Tuning a nanobody against a DUF3467 protein

The target was a DUF3467 domain-containing protein from the Bacteroidota/Chlorobiota group, possibly a single domain of it: MTLIEAERHENIVTVTTDTKKRMYAVIHLAVPAGFDPSDFDLTRVGAQSWTLTFDDATTAHRFKRLMDEAERLVAQESSKVAP

The starting binder was a 117-residue nanobody: EVQLVESGGGLVQPGGSLRLSCAASGGTSSSGMRGWFRQAPGKEREFVAAIWAREGLTAYADSVKGRFTISADNSKNTAYLQMNSLKPEDTAVYYCAKKRPRSPPDWGQGTLVTVSS

Here is the predicted structure of the unmutated complex.
């Protein structure tokens, strides 16, 4: 039950989200955090799976950490909603 | 070689609208990012808007959300920036960019937008 899954291999992060809307939210979070859209590639590799390719592994690692924090926050919100 | 040519800049009053165009020529594909950045005098270039048309994603700087809309027409190799409710702080040279996979970004020469009463 992962809503944002991010796996890093060197300078590449593969992100899978449960919806396209959540990928928008992730990208909007990334820009203020310093991930300039002119400095990475984004390519669709599945229905809701994208690869982001950065200039170096350090930048990719920072992006993965941002994704892991975003998942923790979203998972916390989901556990609060018990209809 | 990819060339990007911006157009649509000019002088407009606060509250007005402009539509910028960025036509691409030479060796281009529809994949990747099309974007707009701006640089005001004495300031660093800042991100304005981006579209990944193939992926169906857009992103905007907080300062322009709700006022600016980026779009693309891949059949014309052109990206657009619709700018509404313009403010004096939007005054800048606007640059379009194209980021293809595994390549550095391509940049246009810039088009000046002046918002002044």
């Amino acid at each position: 039950m992962t809503l944002i899954e991010a796996e890093r291999h060197e300078n590449i992060v593969t992100v899978t989200t449960d919806t396209k809307k959540r990928m928008y939210a992730v990208i909007h979070l990334a820009v203020p955090a310093g991930f300039d859209p002119s400095d990475f590639d984004l390519t669709r590799v599945g229905a809701q799976s994208w690869t982001l390719t950065f200039d170096d592994a350090t930048t990719a690692h920072r992006f993965k950490r941002l994704m892991d924090e975003a998942e923790r926050l979203v998972a916390q919100e989901s556990s609060k909603v018990a209809p | 070689e990819v060339q990007l040519v911006e157009s649509g800049g000019g002088l407009v009053q606060p509250g007005g609208s402009l539509r910028l165009s960025c036509a691409a020529s030479g060796g281009t594909s529809s994949s990747g990012m099309r974007g707009w950045f701006r640089q005001a005098p004495g300031k660093e270039r800042e991100f304005v808007a981006a579209i990944w048309a193939r992926e169906g994603l857009t992103a905007y700087a907080d300062s322009v959300k709700g006022r600016f809309t980026i779009s693309a027409d891949n059949s014309k190799n052109t990206a657009y920036l619709q700018m509404n409710s313009l403010k004096p702080e939007d005054t800048a040279v606007y640059y379009c960019a194209k980021k293809r996979p595994r390549s550095p970004p391509d940049w246009g020469q810039g088009t000046l937008v002046t918002v002044s009463s």

The site combined the target's helical residues Y24, I27, H28, V31, P37 and S38, its loop residues D36 and F40, and its strand residues D41 to R44 and W50. The nanobody, numbered sequentially along its chain, met this surface with all three CDR loops and part of its framework. A script chose the swaps, applying each round to the running best. Structures and binding outcomes alike were in silico predictions, not measurements.

Round 1 tried L57Y in CDR2, where the leucine rested against the target's Y24 and L42. The swap was predicted to be very harmful, and the starting design stayed. No reliable pose emerged, but a rigid tyrosine ring may have been too large for the space the leucine filled.

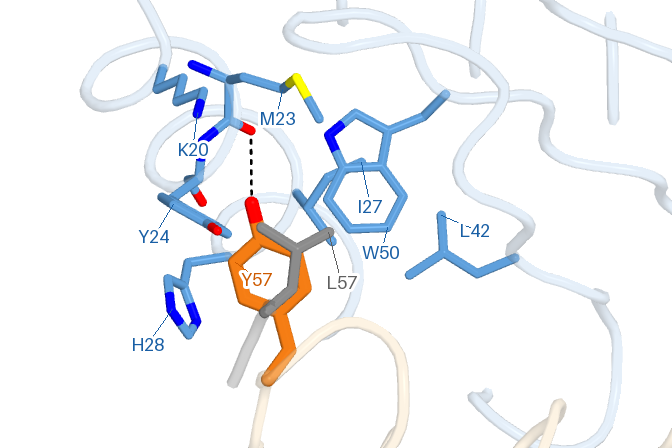
L57Y near the target's Y24, I27 and L42, with the old side chain gray, the new one orange and target residues blue. The close-ups each come from a single predicted structure, whose polar contacts are dashed; only those that persist from model to model count as bonds in the text.

Round 2 made P105L in CDR3, replacing a proline that lay against the target's S38. This was predicted to destabilize the complex severely and was dropped. The variant could not be placed with confidence. Proline restricts the backbone, so leucine may have loosened the loop as well as adding bulk.

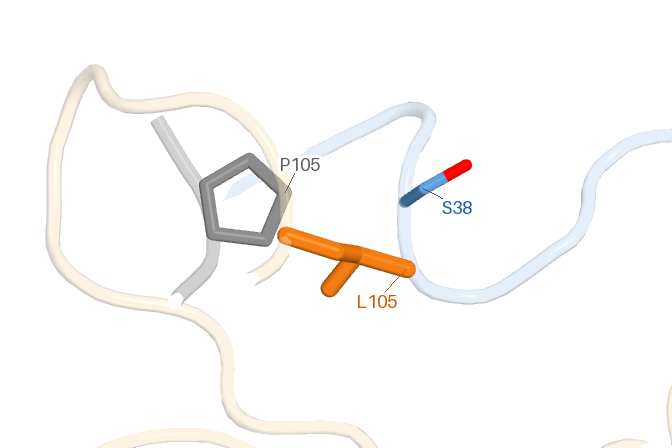
P105L beside the target's S38.

In round 3, A50I changed a CDR2 alanine that touched the target's P37. The prediction was strongly harmful, with no dependable pose, and the alanine stayed. Its methyl group probably sat too close to the proline ring to leave room for a branched side chain.

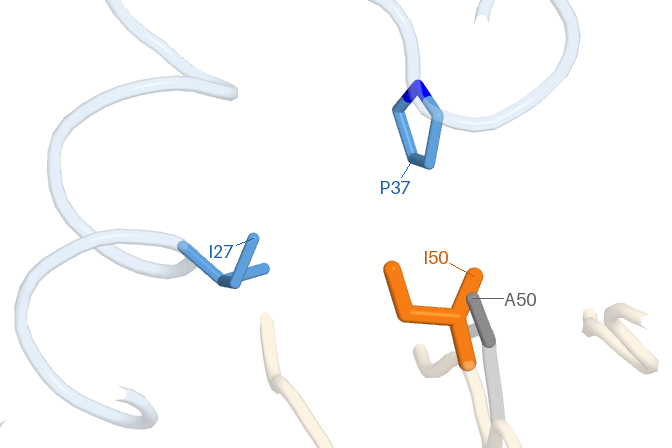
A50I with the target's I27 and P37.

Round 4 paired R100S and R102N in CDR3. The binder's R100 only grazed the target's D41, while R102 hydrogen-bonded to it through the backbone. Together the swaps were predicted to be helpful, and both entered the running best. S100 still grazed D41 and N102 kept the backbone bond, so the contacts did not explain the gain, and neither swap could be credited alone.

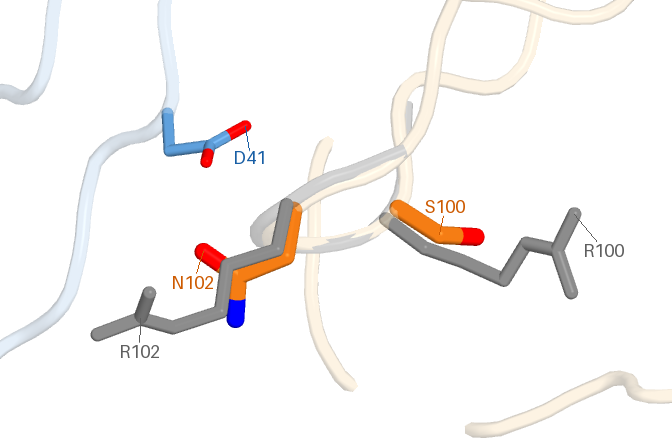
R100S and R102N near the target's D41.

Round 5 combined M33I in CDR1 with L57T in CDR2. The methionine lay against the target's P37 and S38, and the leucine now touched M23, Y24 and L42. The pair was predicted to destabilize the complex greatly and was discarded. There was no trustworthy pose. Both replacements branch close to the backbone and have less reach, so either might have spoiled the packing.

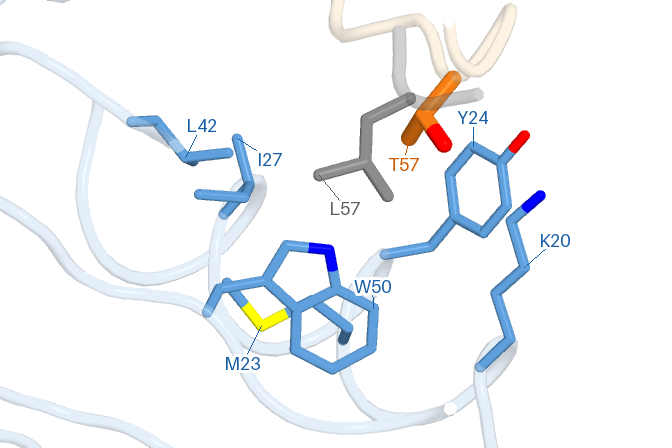
L57T, laid onto the earlier design's pose, near the target's M23, Y24 and L42.

Round 6 tested K99Y. This CDR3 lysine leaned on the target's S38 and F40 and formed a salt bridge with D41. Tyrosine was predicted to be very harmful, so the lysine remained. Although the variant had no convincing pose, a neutral ring cannot make that salt bridge, which offered a likely reason.

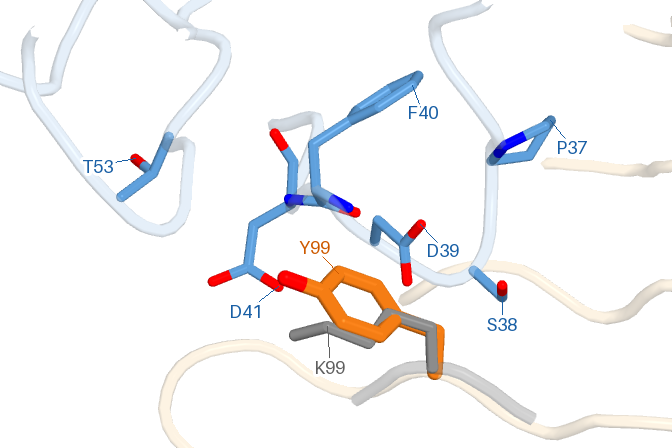
K99Y, laid onto the earlier design's pose, near the target's S38, F40 and D41.

Round 7 exchanged one aromatic for another with W52Y in CDR2. The tryptophan spanned the target's I27, P37, F40 and L42. A large destabilization was predicted, and the swap was rejected. Tyrosine kept only L42, while the binder's E55 lost its contact with T43 and its L57 lost M23 and L42. The broad double ring seemed to cover this hydrophobic patch, and to support its neighbors, in a way the smaller, hydroxyl-tipped ring could not.

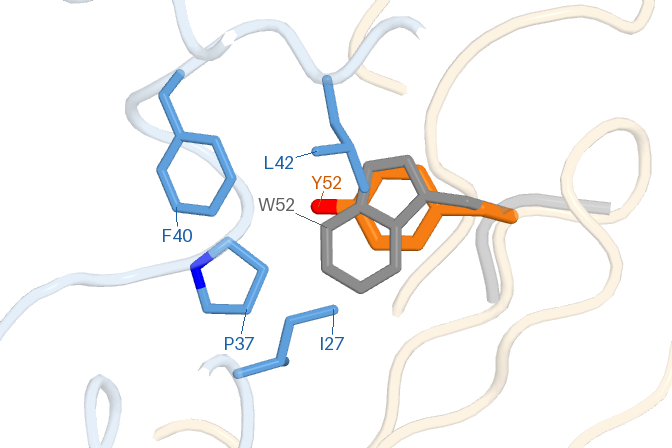
W52Y against the target's I27, P37, F40 and L42.

Round 8 brought E55D in CDR2 together with K99V in CDR3. The glutamate lay along the target's L42, T43, R44 and W50, and the lysine held the D41 salt bridge. The combination was predicted to be severely harmful and went no further. With no reliable pose, the blame could not be divided: aspartate shortened the reach at 55, and valine removed both length and charge at 99.

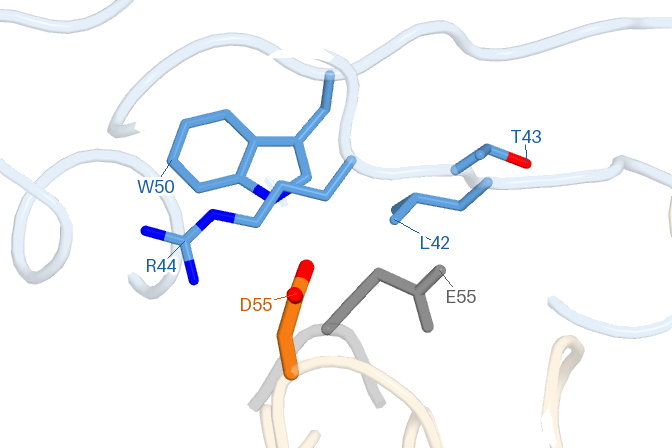
E55D, laid onto the earlier design's pose, near the target's L42, T43, R44 and W50.

Round 9 tried G56E in CDR2 and N102K in CDR3. The old residues made backbone hydrogen bonds to the target's Y24 and D41, respectively. The pair was predicted to be harmless but no real help, leaving the running best unchanged. Both bonds survived and E56 added a salt bridge to the target's K20, while the binder's framework K65 lost a contact with H28. The new bridge may have been worth little, as is common for charges exposed to water, or its benefit may have been offset.

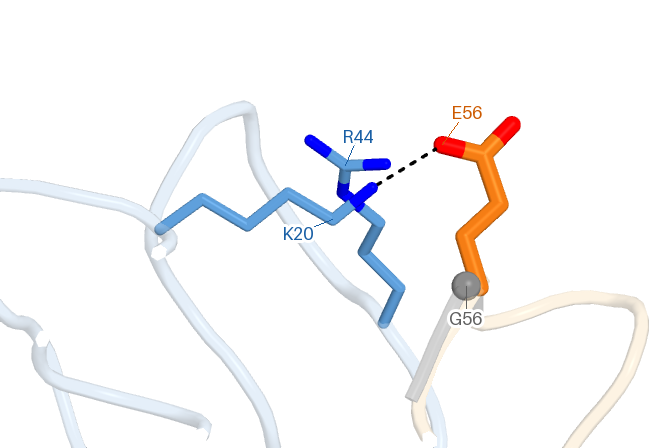
G56E with the target's K20 and R44.

Round 10 made S100K and P101L, at two CDR3 positions that only brushed the target's D41. This was predicted to destabilize the complex, and neither swap was kept. K100 remained at the fringe, while L101 now pressed against D41. A greasy side chain is a poor partner for a carboxylate, and losing proline may have relaxed the loop, though the lysine could also have contributed.

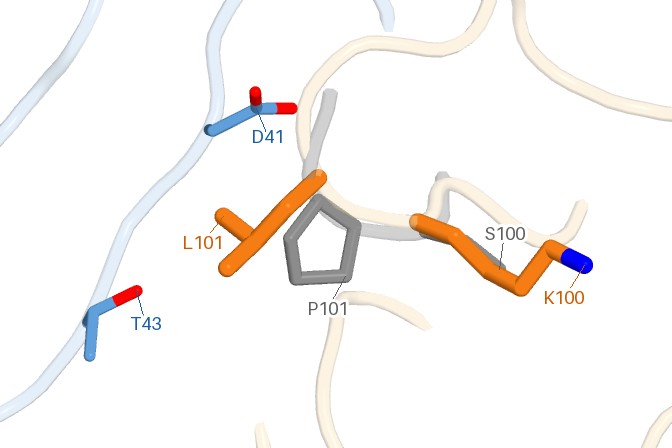
S100K and P101L near the target's D41 and T43.

Round 11 put E55R in place of the glutamate lying across the target's L42, T43, R44 and W50. The predicted effect was very harmful, and the swap was set aside. No credible pose was found, but a positive charge next to R44 would plausibly have been repelled.

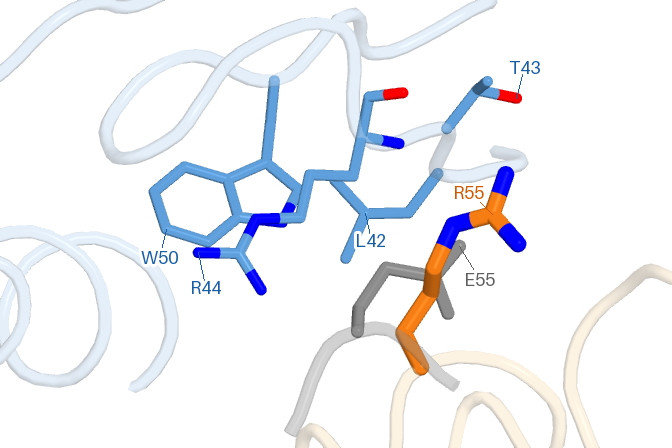
E55R near the target's L42, T43, R44 and W50.

Round 12 tried E55W, replacing the same glutamate on the same four target residues. It was predicted to stabilize the complex and became part of the running best. W55 kept all four contacts and added a backbone hydrogen bond to the target's Y24. Nearby, the binder's L57 traded M23 and L42 for I27, its T58 gained a backbone bond to H28, and its K65 lost contact with H28. A negative charge was evidently not required at 55. The broad, neutral ring probably packed well on L42, W50 and the stem of R44 without arginine's repulsion.

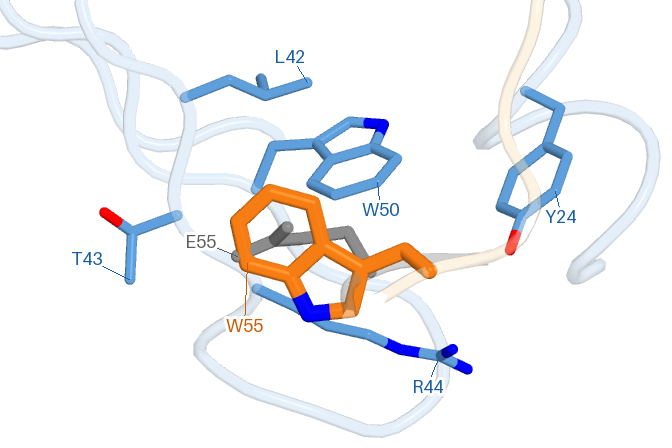
E55W with the target's Y24, L42, T43, R44 and W50.

Round 13 returned to the alanine touching the target's P37, with A50M. Methionine was predicted to be highly harmful and was not retained. As with isoleucine, no dependable pose resulted. Since a flexible side chain fared like a branched one, size was the likelier problem.

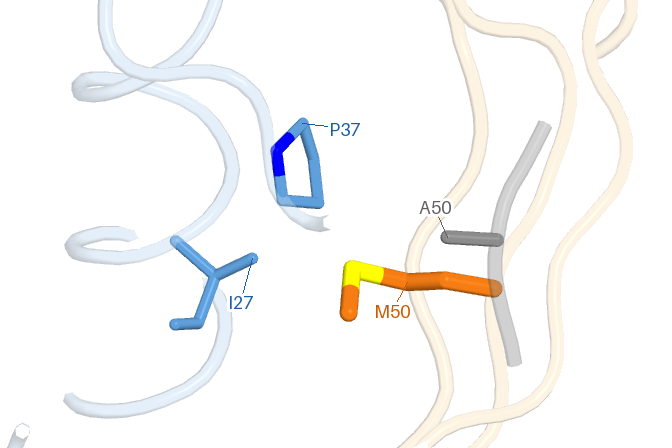
A50M with the target's I27 and P37.

Round 14 joined L57A and A59Y in CDR2. The leucine by now contacted the target's Y24, I27 and W50, while the alanine just skimmed V31. The pair was predicted to destabilize the complex sharply and was abandoned, again without a reliable pose. Alanine may have left a hole at 57, tyrosine may have crowded the target's helix at 59, or both.

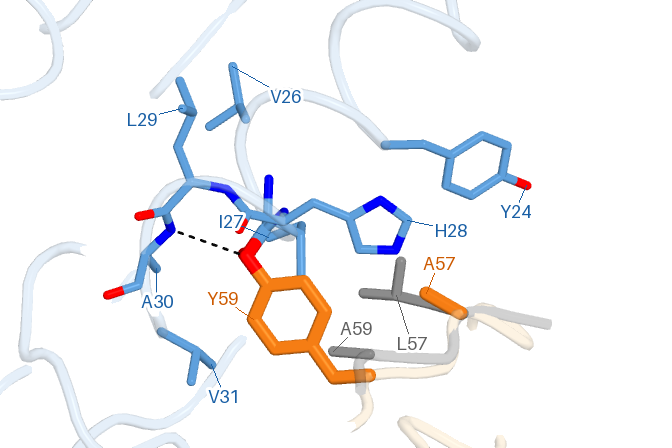
L57A and A59Y along the target's Y24, I27, H28 and V31.

Round 15 made A59I alone, changing the alanine that skimmed the target's V31. This was predicted to be helpful and was carried forward. I59 packed against the target's H28, although the binder's W52 lost its contact with I27. A medium-sized hydrophobic side chain apparently closed a gap to the helix that alanine had left open.

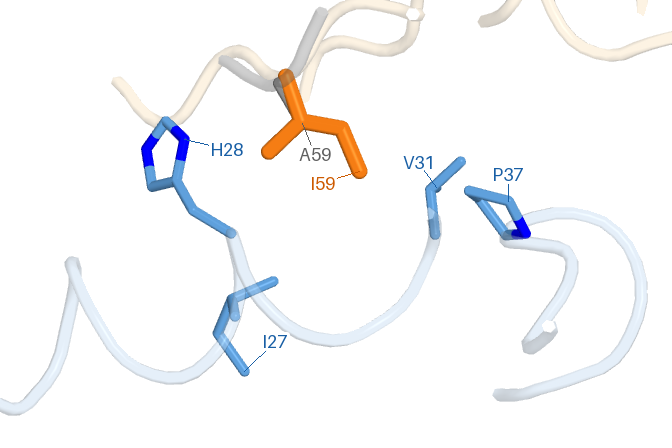
A59I near the target's I27, H28, V31 and P37.

Round 16 tested K99H with S100N. The lysine touched the target's S38 and F40 and paired with D41, which the serine only grazed. The prediction was very harmful, with no trustworthy pose, so both old residues stayed. Histidine is shorter than lysine and mostly uncharged at neutral pH. A lost salt bridge would fit all three replacements at 99, though a contribution from asparagine could not be excluded.

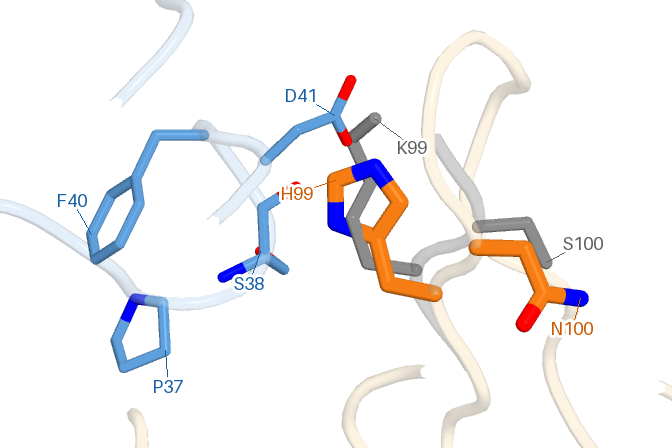
K99H and S100N near the target's S38, F40 and D41.

Round 17 removed a side chain with N102G, where the asparagine's backbone hydrogen-bonded to the target's D41. The swap was predicted to be harmless, with no clear gain, and the running best kept N102. Glycine preserved the bond, as arginine and lysine had, suggesting that the main chain did the work here.

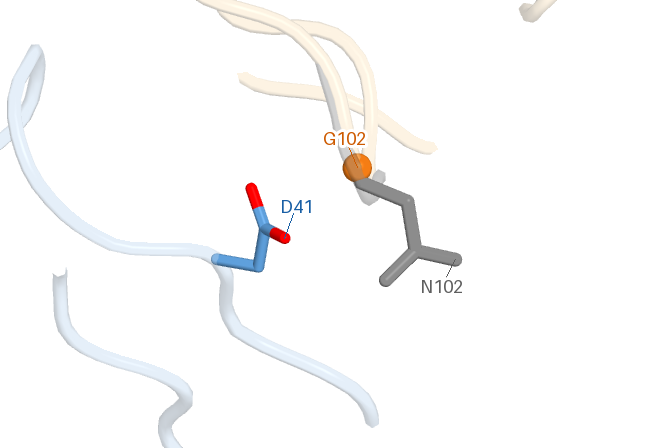
N102G beside the target's D41.

The best design overall carried E55W, A59I, R100S and R102N. It had a confidently modelled interface and was predicted to form a far more stable complex than the starting nanobody.

Its sequence was: EVQLVESGGGLVQPGGSLRLSCAASGGTSSSGMRGWFRQAPGKEREFVAAIWARWGLTIYADSVKGRFTISADNSKNTAYLQMNSLKPEDTAVYYCAKKSPNSPPDWGQGTLVTVSS

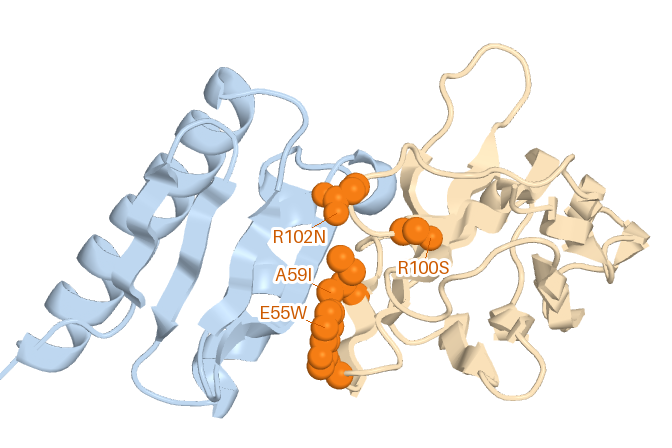
The whole final complex, with the target pale blue, the binder pale orange and side chains that differ from the start as orange spheres.

For this target, the predictions favored a closely fitted, hydrophobic CDR2. That meant tryptophan at binder position 52 over the target's P37, F40 and L42, another at 55 across L42 to R44 and W50, leucine at 57 against Y24, I27 and W50, and isoleucine at 59 against H28. Position 50 did best with a small alanine against P37. The binder's M33 and P105, with framework residues F37, F47 and W107, completed the packing around the target's P37 and S38, although the framework was never varied.

At the target's D41, the predictions favored a long, positive lysine at binder position 99 and a backbone hydrogen bond from 102, whose side chain seemed to matter little. They argued against bulk at 50, tyrosine at 52 or 57, a positive charge at 55, and replacing K99 or P105. The evidence against shrinking L57 or changing M33 or P101 was less direct, because those swaps came only in pairs.